The starting design is a helical minibinder of 74 residues that lays its first and third helices against strands and loops of the target, the UPF0235 protein ENF58_00035 from Candidatus Altarchaeota.

Target sequence: MLECIREGKKGVLVDIRVIPNSKKEGLGYDKFGKRLKLRISSPATDGRANKQLIRIFSDLFGNCEIILGKFSRKKTILVRNWDIEHISRILGDRLDLGDDLDDIY

Starting design: MTPEELVDRIELFGFEVNEEMMELVNLIFELMEKYDLDEETKYKFYDAVIEALEEYGSNVTKDTIYAIFRRLIN

The predicted pose of the binder on its target:
Amino acid sequence: MLECIREGKKGVLVDIRVIPNSKKEGLGYDKFGKRLKLRISSPATDGRANKQLIRIFSDLFGNCEIILGKFSRKKTILVRNWDIEHISRILGDRLDLGDDLDDIY
Amino acid sequence: MTPEELVDRIELFGFEVNEEMMELVNLIFELMEKYDLDEETKYKFYDAVIEALEEYGSNVTKDTIYAIFRRLIN
């Protein structure tokens, strides 16, 4: 089970690093930072990255909430309605583990 | 961000909100108001406090809050 997916008191916490302005959207894993890497096309400005992040995770798990990192690329979301094994399985199935070469500066 | 929202967030991360924690919460909002911090800076302050609580737990003090604040507005 990935260290970025952790049990919280009120639900499951997922630690994410957002990579905005990406040509290729996708989900990876930062082994050294121990964060889910979320590549999105939206810029980081005007809350657009946050909206895209929430839409992506809400499509997978229902309502979720950014509870840390509103103005940072390092974010934590809370997922309330699913157990940690379910969330881990769904996110694990979607990982592109060979995609580290697309990191931008 | 409101005092109630900060308390709720602290509890979401698993920390007890006792009288000592409320003193920290009150200090945070006193600093936010005294220095008229914008919304982005308020949330960065909150983020750093949660990160300190996750790292240091009950060893977070008012001195910790002041140190975070000074680094933030530097």

On binder helix 1, Arg9, Leu12 and Phe13 cover a patch that includes target Leu13, Ile67 and Leu78. On helix 3, Tyr46, Asp47 and Ile50 gather around target Leu68, Glu40 and Tyr43 meet target Phe71, and Glu54 pairs with target Arg6. All structures and outcomes here are computed predictions, plausible but unverified by measurement. Each step edits the parent, meaning the best design so far.

Step 1 changes binder arginine 9 to lysine and aspartate 47 to methionine. Arg9 forms a salt bridge with target Glu65 and rests on Ile67, while Asp47 touches target Leu68 and hydrogen-bonds to the Gly69 backbone. Against the target, the pair makes for a far worse predicted binder. No reliable pose emerges. Methionine cannot supply aspartate's polar interactions, though either edit may be responsible.

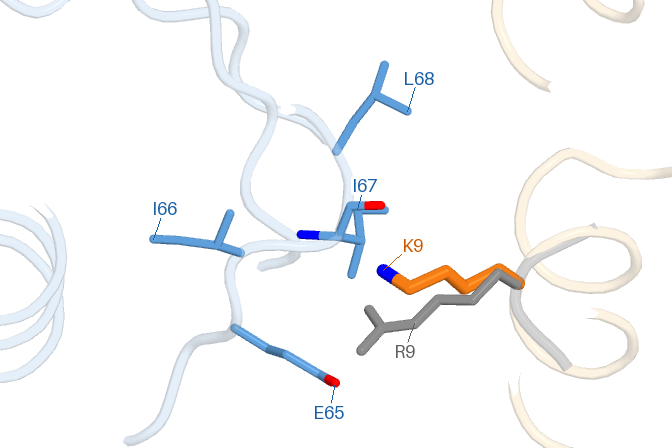
Arginine 9 to lysine, overlaid on the parent's pose, with the old side chain gray, the new one orange and target Glu65, Ile66, Ile67 and Leu68 blue. Dashes in these pictures mark polar contacts in a single prediction; the text follows the consensus of the predictions, so the two can differ.

Step 2 changes phenylalanine 13 to tryptophan and tyrosine 46 to glycine. Phe13 sits among target Leu13, Ile67 and Leu68, and Tyr46 lies on Leu68 while hydrogen-bonding to the Ile67 backbone. Introduced into the binder, these edits give a predicted affinity that is severely compromised. The binder's placement becomes uncertain. Tryptophan may crowd the patch, and glycine removes both ring and hydroxyl.

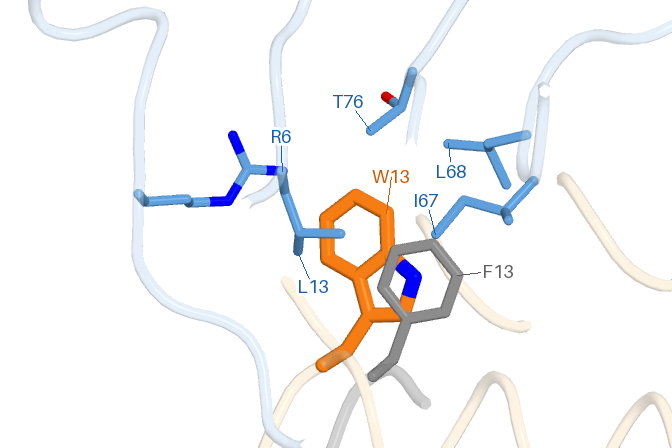
Phenylalanine 13 to tryptophan, beside target Leu13, Ile67 and Leu68.

Step 3 pairs phenylalanine 13 to tryptophan, on that same nonpolar patch, with tyrosine 43 to leucine. Tyr43 leans on target Lys70 and Phe71. Computed scoring against the target places the variant far below the parent. It has no dependable pose. Tryptophan is common to this step and the previous one, but each also removes an interface tyrosine, so the cause stays open.

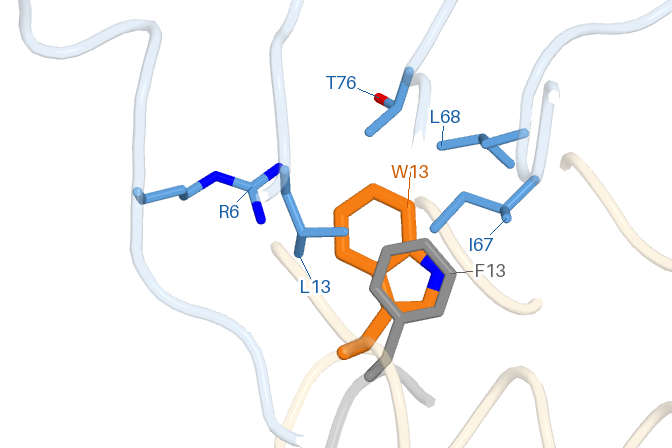
Phenylalanine 13 to tryptophan, with target Arg6, Leu13, Ile67, Leu68 and Thr76.

Step 4 changes tyrosine 43 to valine and tyrosine 46 to lysine, replacing the rings on target Lys70 and Phe71 and on target Leu68. With these edits, predicted binding suffers greatly. The complex has no clear arrangement, probably because neither replacement offers a broad aromatic face.

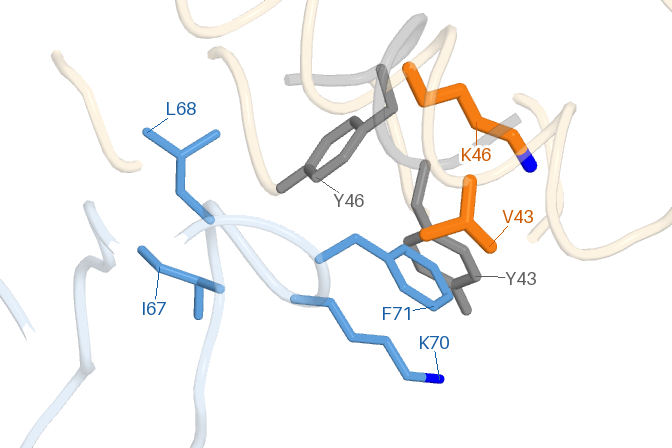
Tyrosine 43 to valine and tyrosine 46 to lysine, near target Ile67, Leu68, Lys70 and Phe71.

Step 5 changes arginine 9 to asparagine and leucine 12 to isoleucine. Arg9 engages target Glu65 and Ile67, and Leu12 touches target Lys10 and Leu78. Against the target, this makes for a better predicted binder. Asn9 gives up the salt bridge and only grazes Ile67. Ile12 keeps leucine's contacts and adds a hydrogen bond between its backbone and that of target Lys9, while binder Phe13 now reaches target Thr76. Helix 1 may be seating more closely, through either edit or both. This variant becomes the parent.

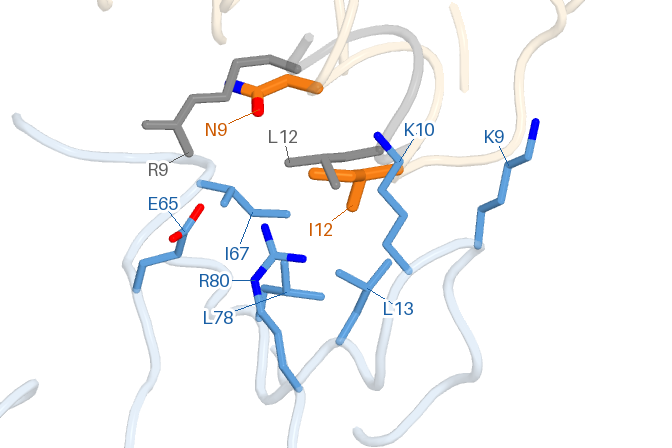
Leucine 12 to isoleucine and arginine 9 to asparagine, near target Lys9, Lys10, Glu65, Ile67 and Leu78.

Step 6 changes phenylalanine 13 to leucine and glutamate 54 to arginine. Phe13 touches target Leu13, Ile67, Leu68 and Thr76, and Glu54 pairs with target Arg6. In the binder, the edits give a modelled affinity that is compromised. The new leucine retains only Ile67, which binder Ile12 now also touches, and Arg54 puts a positive charge beside target Arg6. Thinner packing and repulsion are both plausible costs.

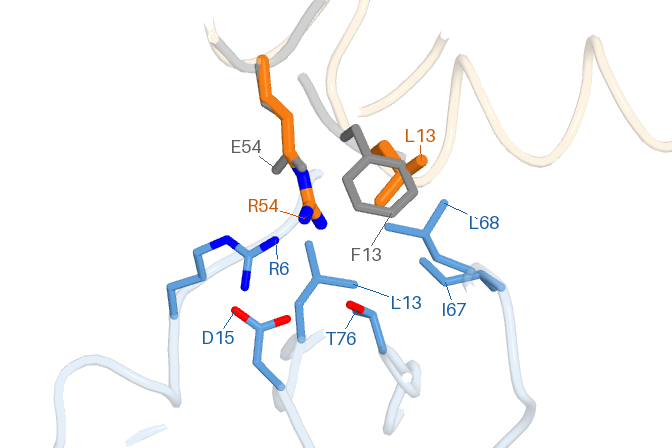
Phenylalanine 13 to leucine and glutamate 54 to arginine, with target Arg6, Leu13, Ile67, Leu68 and Thr76.

Step 7 changes aspartate 47 to glutamine and isoleucine 50 to histidine. Both old residues touch target Leu68, and Asp47 also bonds to the target's Gly69 backbone. Scoring places the pair far below the parent in predicted binding. No trustworthy pose remains. Losing the charge at 47 or bringing a polar ring against Leu68 could account for this.

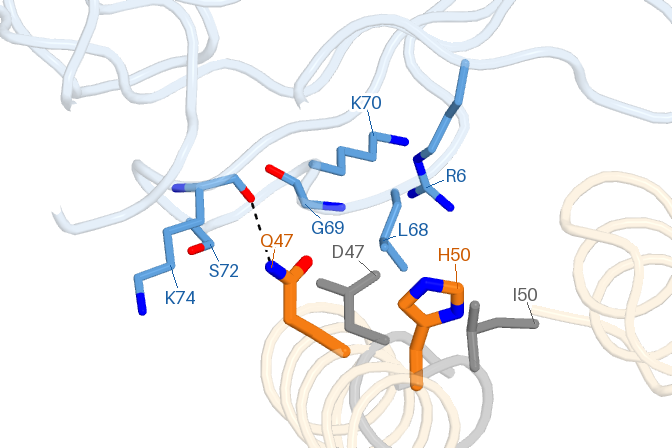
Aspartate 47 to glutamine and isoleucine 50 to histidine, near target Leu68, Gly69 and Lys70.

Step 8 changes isoleucine 12 to valine and aspartate 47 to glycine. Ile12 meets target Lys9, Lys10 and Leu78, and Asp47 meets target Leu68 and Gly69. Here, computed binding suffers heavily. The binder cannot be placed with confidence. Valine offers less nonpolar surface, while glycine removes the carboxylate and may loosen helix 3.

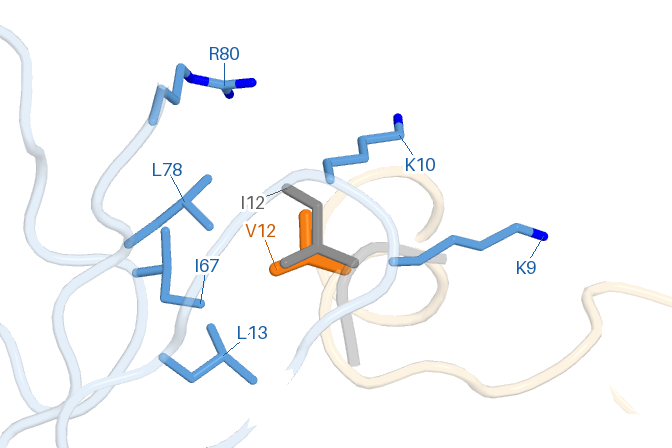
Isoleucine 12 to valine, beside target Lys9, Lys10 and Leu78.

Step 9 changes lysine 42 to arginine in helix 3 and serine 58 to isoleucine in a loop. Neither old residue has a lasting contact with the target. The edits make for an essentially unchanged predicted binder. The new side chains also stay clear of the target, which probably explains the result, and the parent is kept.

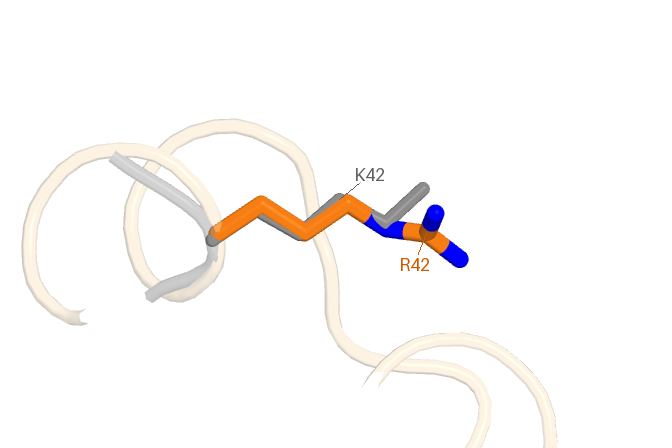
Lysine 42 to arginine, with no target residue near enough to draw.

Step 10 changes aspartate 8 to glutamate and alanine 48 to glycine. Asp8 only brushes target Lys10, and Ala48 has no regular partner on the target. Introduced together, they give a predicted affinity that is improved. Glu8 forms a salt bridge with Lys10, binder Asn9 and Ile12 both settle onto target Ile67, and Gly48 stays out of contact. Glutamate's longer reach is an appealing explanation, although its effect is not separated from the glycine's. Both edits pass into the new parent.

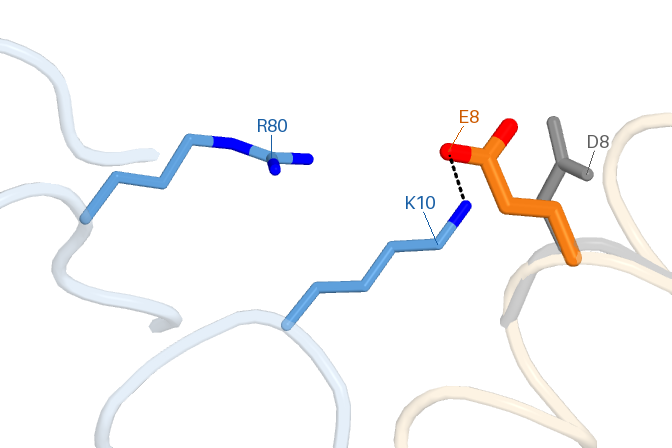
Aspartate 8 to glutamate, with target Lys10 and Arg80.

Step 11 changes asparagine 9 to arginine and isoleucine 65 to valine. Asn9 rests on target Ile67, while binder Ile65, in helix 4, is outside the interface. Computed scoring places this variant below the parent. Arg9 touches Ile67, bonds to its backbone and recovers the salt bridge to target Glu65, but binder Ile12 loses Ile67. The longer side chain may gain its contacts at a neighbor's expense, or the valine may disturb the binder's fold.

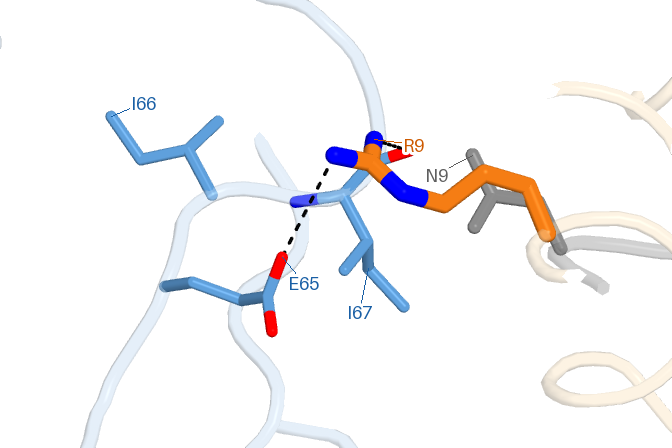
Asparagine 9 to arginine, beside target Glu65, Ile66 and Ile67.

Step 12 changes glutamate 39 to isoleucine and tyrosine 46 to tryptophan. Glu39 skims target Phe71, and Tyr46 holds target Leu68 and the Ile67 backbone. With this pair, predicted binding suffers badly. Ile39 still only skims Phe71, Trp46 makes no persistent contact, and binder Asn9 loses its packing on Ile67. Tryptophan apparently cannot reproduce the fit of tyrosine's ring and hydroxyl.

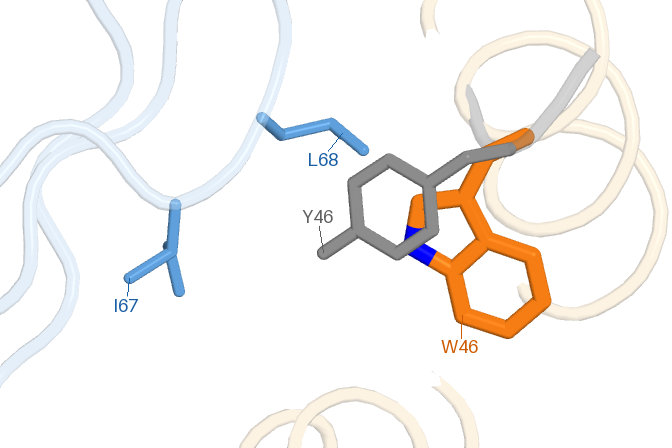
Tyrosine 46 to tryptophan, with target Ile67 and Leu68.

Step 13 changes aspartate 36 to glycine and glycine 57 to asparagine, both at binder loop positions without stable target contacts. Against the target, they make for a binder predicted to be about the same. Neither new residue engages the target, so the interface is presumably undisturbed. The parent stays.

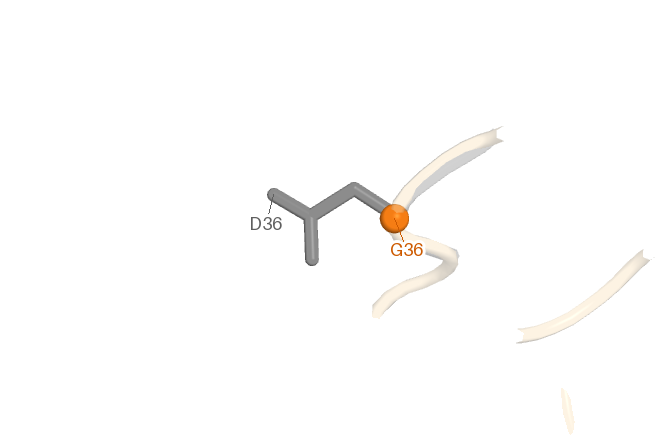
Aspartate 36 to glycine, with no target residue close enough to show.

Step 14 changes tyrosine 46 to valine and isoleucine 50 to tryptophan. Both old side chains press on target Leu68, and the tyrosine also bonds to the Ile67 backbone. Placed in the binder, the edits give an expected affinity that is sharply reduced. The pose is too uncertain to read. Valine lacks the hydroxyl, and tryptophan may be too bulky beside Leu68.

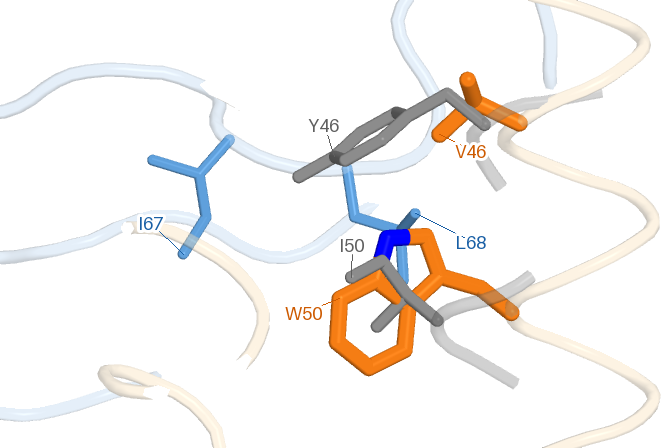
Tyrosine 46 to valine and isoleucine 50 to tryptophan, near target Ile67 and Leu68.

Step 15 changes asparagine 9 to arginine and glutamate 54 to aspartate. Asn9 touches target Ile67, and Glu54 pairs with target Arg6. Scoring of the modelled complex places it far below the parent. Asp54 keeps the salt bridge, and Arg9 both touches Ile67 and bonds to its backbone. However, binder Ile12 loses Ile67, as in step 11, and binder Tyr46 loses its hold on both Ile67 and Leu68. The shorter acid may pull helix 3 out of position, adding to any cost of the arginine.

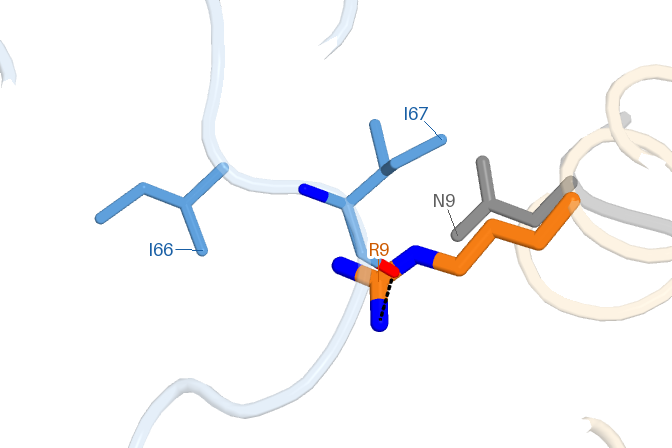
Asparagine 9 to arginine, with target Ile66 and Ile67.

Step 16 changes glutamate 39 to aspartate and aspartate 47 to asparagine. Glu39 lightly touches target Phe71, and Asp47 engages target Leu68 and Gly69. On these edits, modelled binding suffers greatly. Yet Asn47 keeps both the packing and the backbone hydrogen bond, and Asp39 gains a salt bridge with target Lys70. The contacts do not explain the result, though the negative charge at 47 may matter in itself.

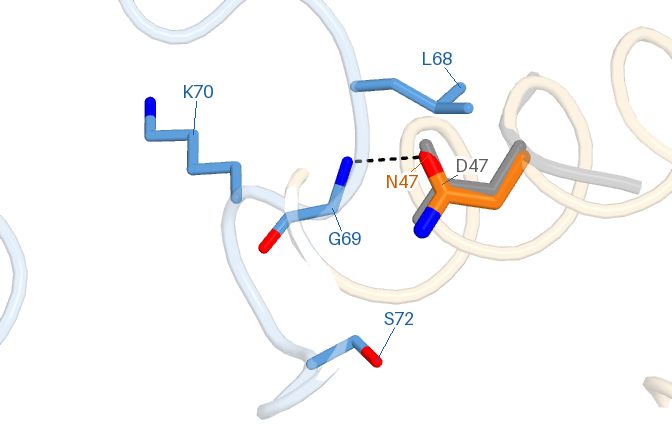
Aspartate 47 to asparagine, beside target Leu68, Gly69, Lys70 and Ser72.

Step 17 changes glutamate 39 to valine and aspartate 47 to isoleucine, replacing the same acids at the edge of target Phe71 and against target Leu68 and Gly69. This makes for a far worse predicted binder. No convincing pose is found. Isoleucine's side chain cannot hydrogen-bond to Gly69 and, like every other replacement tried at 47, carries no negative charge, which may be the common cause.

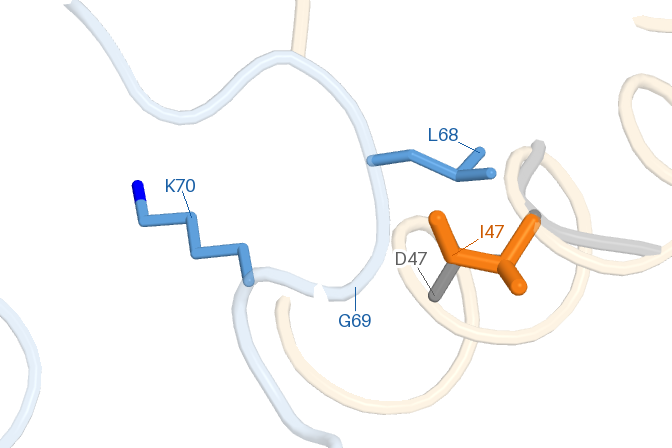
Aspartate 47 to isoleucine, overlaid on the parent's pose, with target Leu68, Gly69 and Lys70.

Step 18 changes isoleucine 50 to leucine and asparagine 74 to glutamine. Ile50 lies on target Leu68, and Asn74, at the binder's end, has no sustained target contact. Introduced into the binder, the pair gives a predicted affinity that is greatly compromised. Leu50 still touches Leu68 and Gln74 stays free, but binder Tyr46 loses its packing on Leu68. Leucine's different branching may displace the neighboring ring, though that edit is not tested alone.

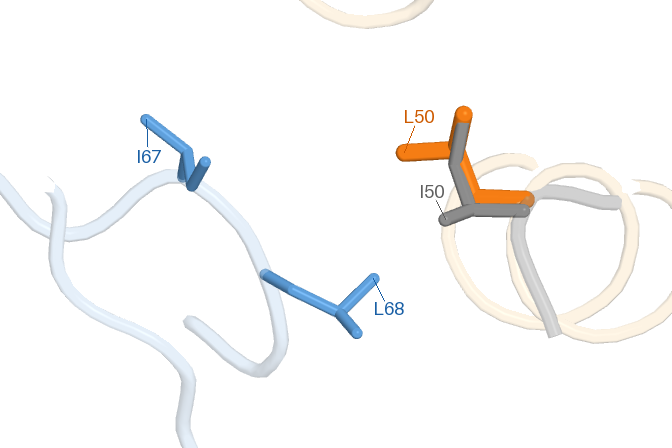
Isoleucine 50 to leucine, with target Ile67 and Leu68.

The best design overall is the one from step 10, predicted to bind far better than the start and with a confidently modelled interface. It carries aspartate 8 to glutamate, arginine 9 to asparagine, leucine 12 to isoleucine and alanine 48 to glycine.

Final design: MTPEELVENIEIFGFEVNEEMMELVNLIFELMEKYDLDEETKYKFYDGVIEALEEYGSNVTKDTIYAIFRRLIN

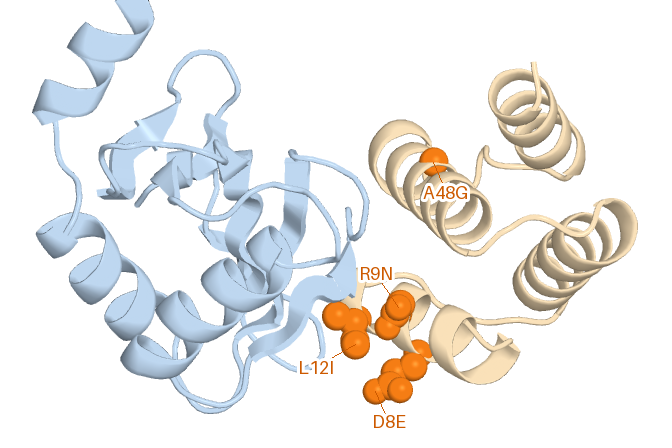
The whole final complex, with the target pale blue, the binder pale orange and the side chains that differ from the start as orange spheres.

The predictions favor a binder that fits closely around target Ile67 and Leu68, hydrogen-bonds to the nearby backbone and offers acids to the flanking positive charges. Since all edits come in pairs, the preferences at single positions are inferences. On binder helix 1, they point to a glutamate at 8 that reaches target Lys10, a compact asparagine at 9, isoleucine at 12 against target Ile67 and Leu78, and phenylalanine at 13 in the nonpolar patch. On helix 3, they favor keeping Glu40 and Tyr43 against target Phe71, Tyr46 and Ile50 around target Leu68, Asp47 at the target's Gly69 backbone and Glu54 opposite target Arg6.

The same predictions argue against removing the charge at binder position 47, replacing either interface tyrosine, resizing Phe13, reshaping Ile50, restoring arginine at 9, and shortening the acid or reversing its charge at 54. The edits tried away from the interface at 36, 42, 57 and 58 make little difference. An added salt bridge is no guarantee of better predicted binding, and the favored designs gain contacts at the rim while keeping the central packing and Asp47 intact.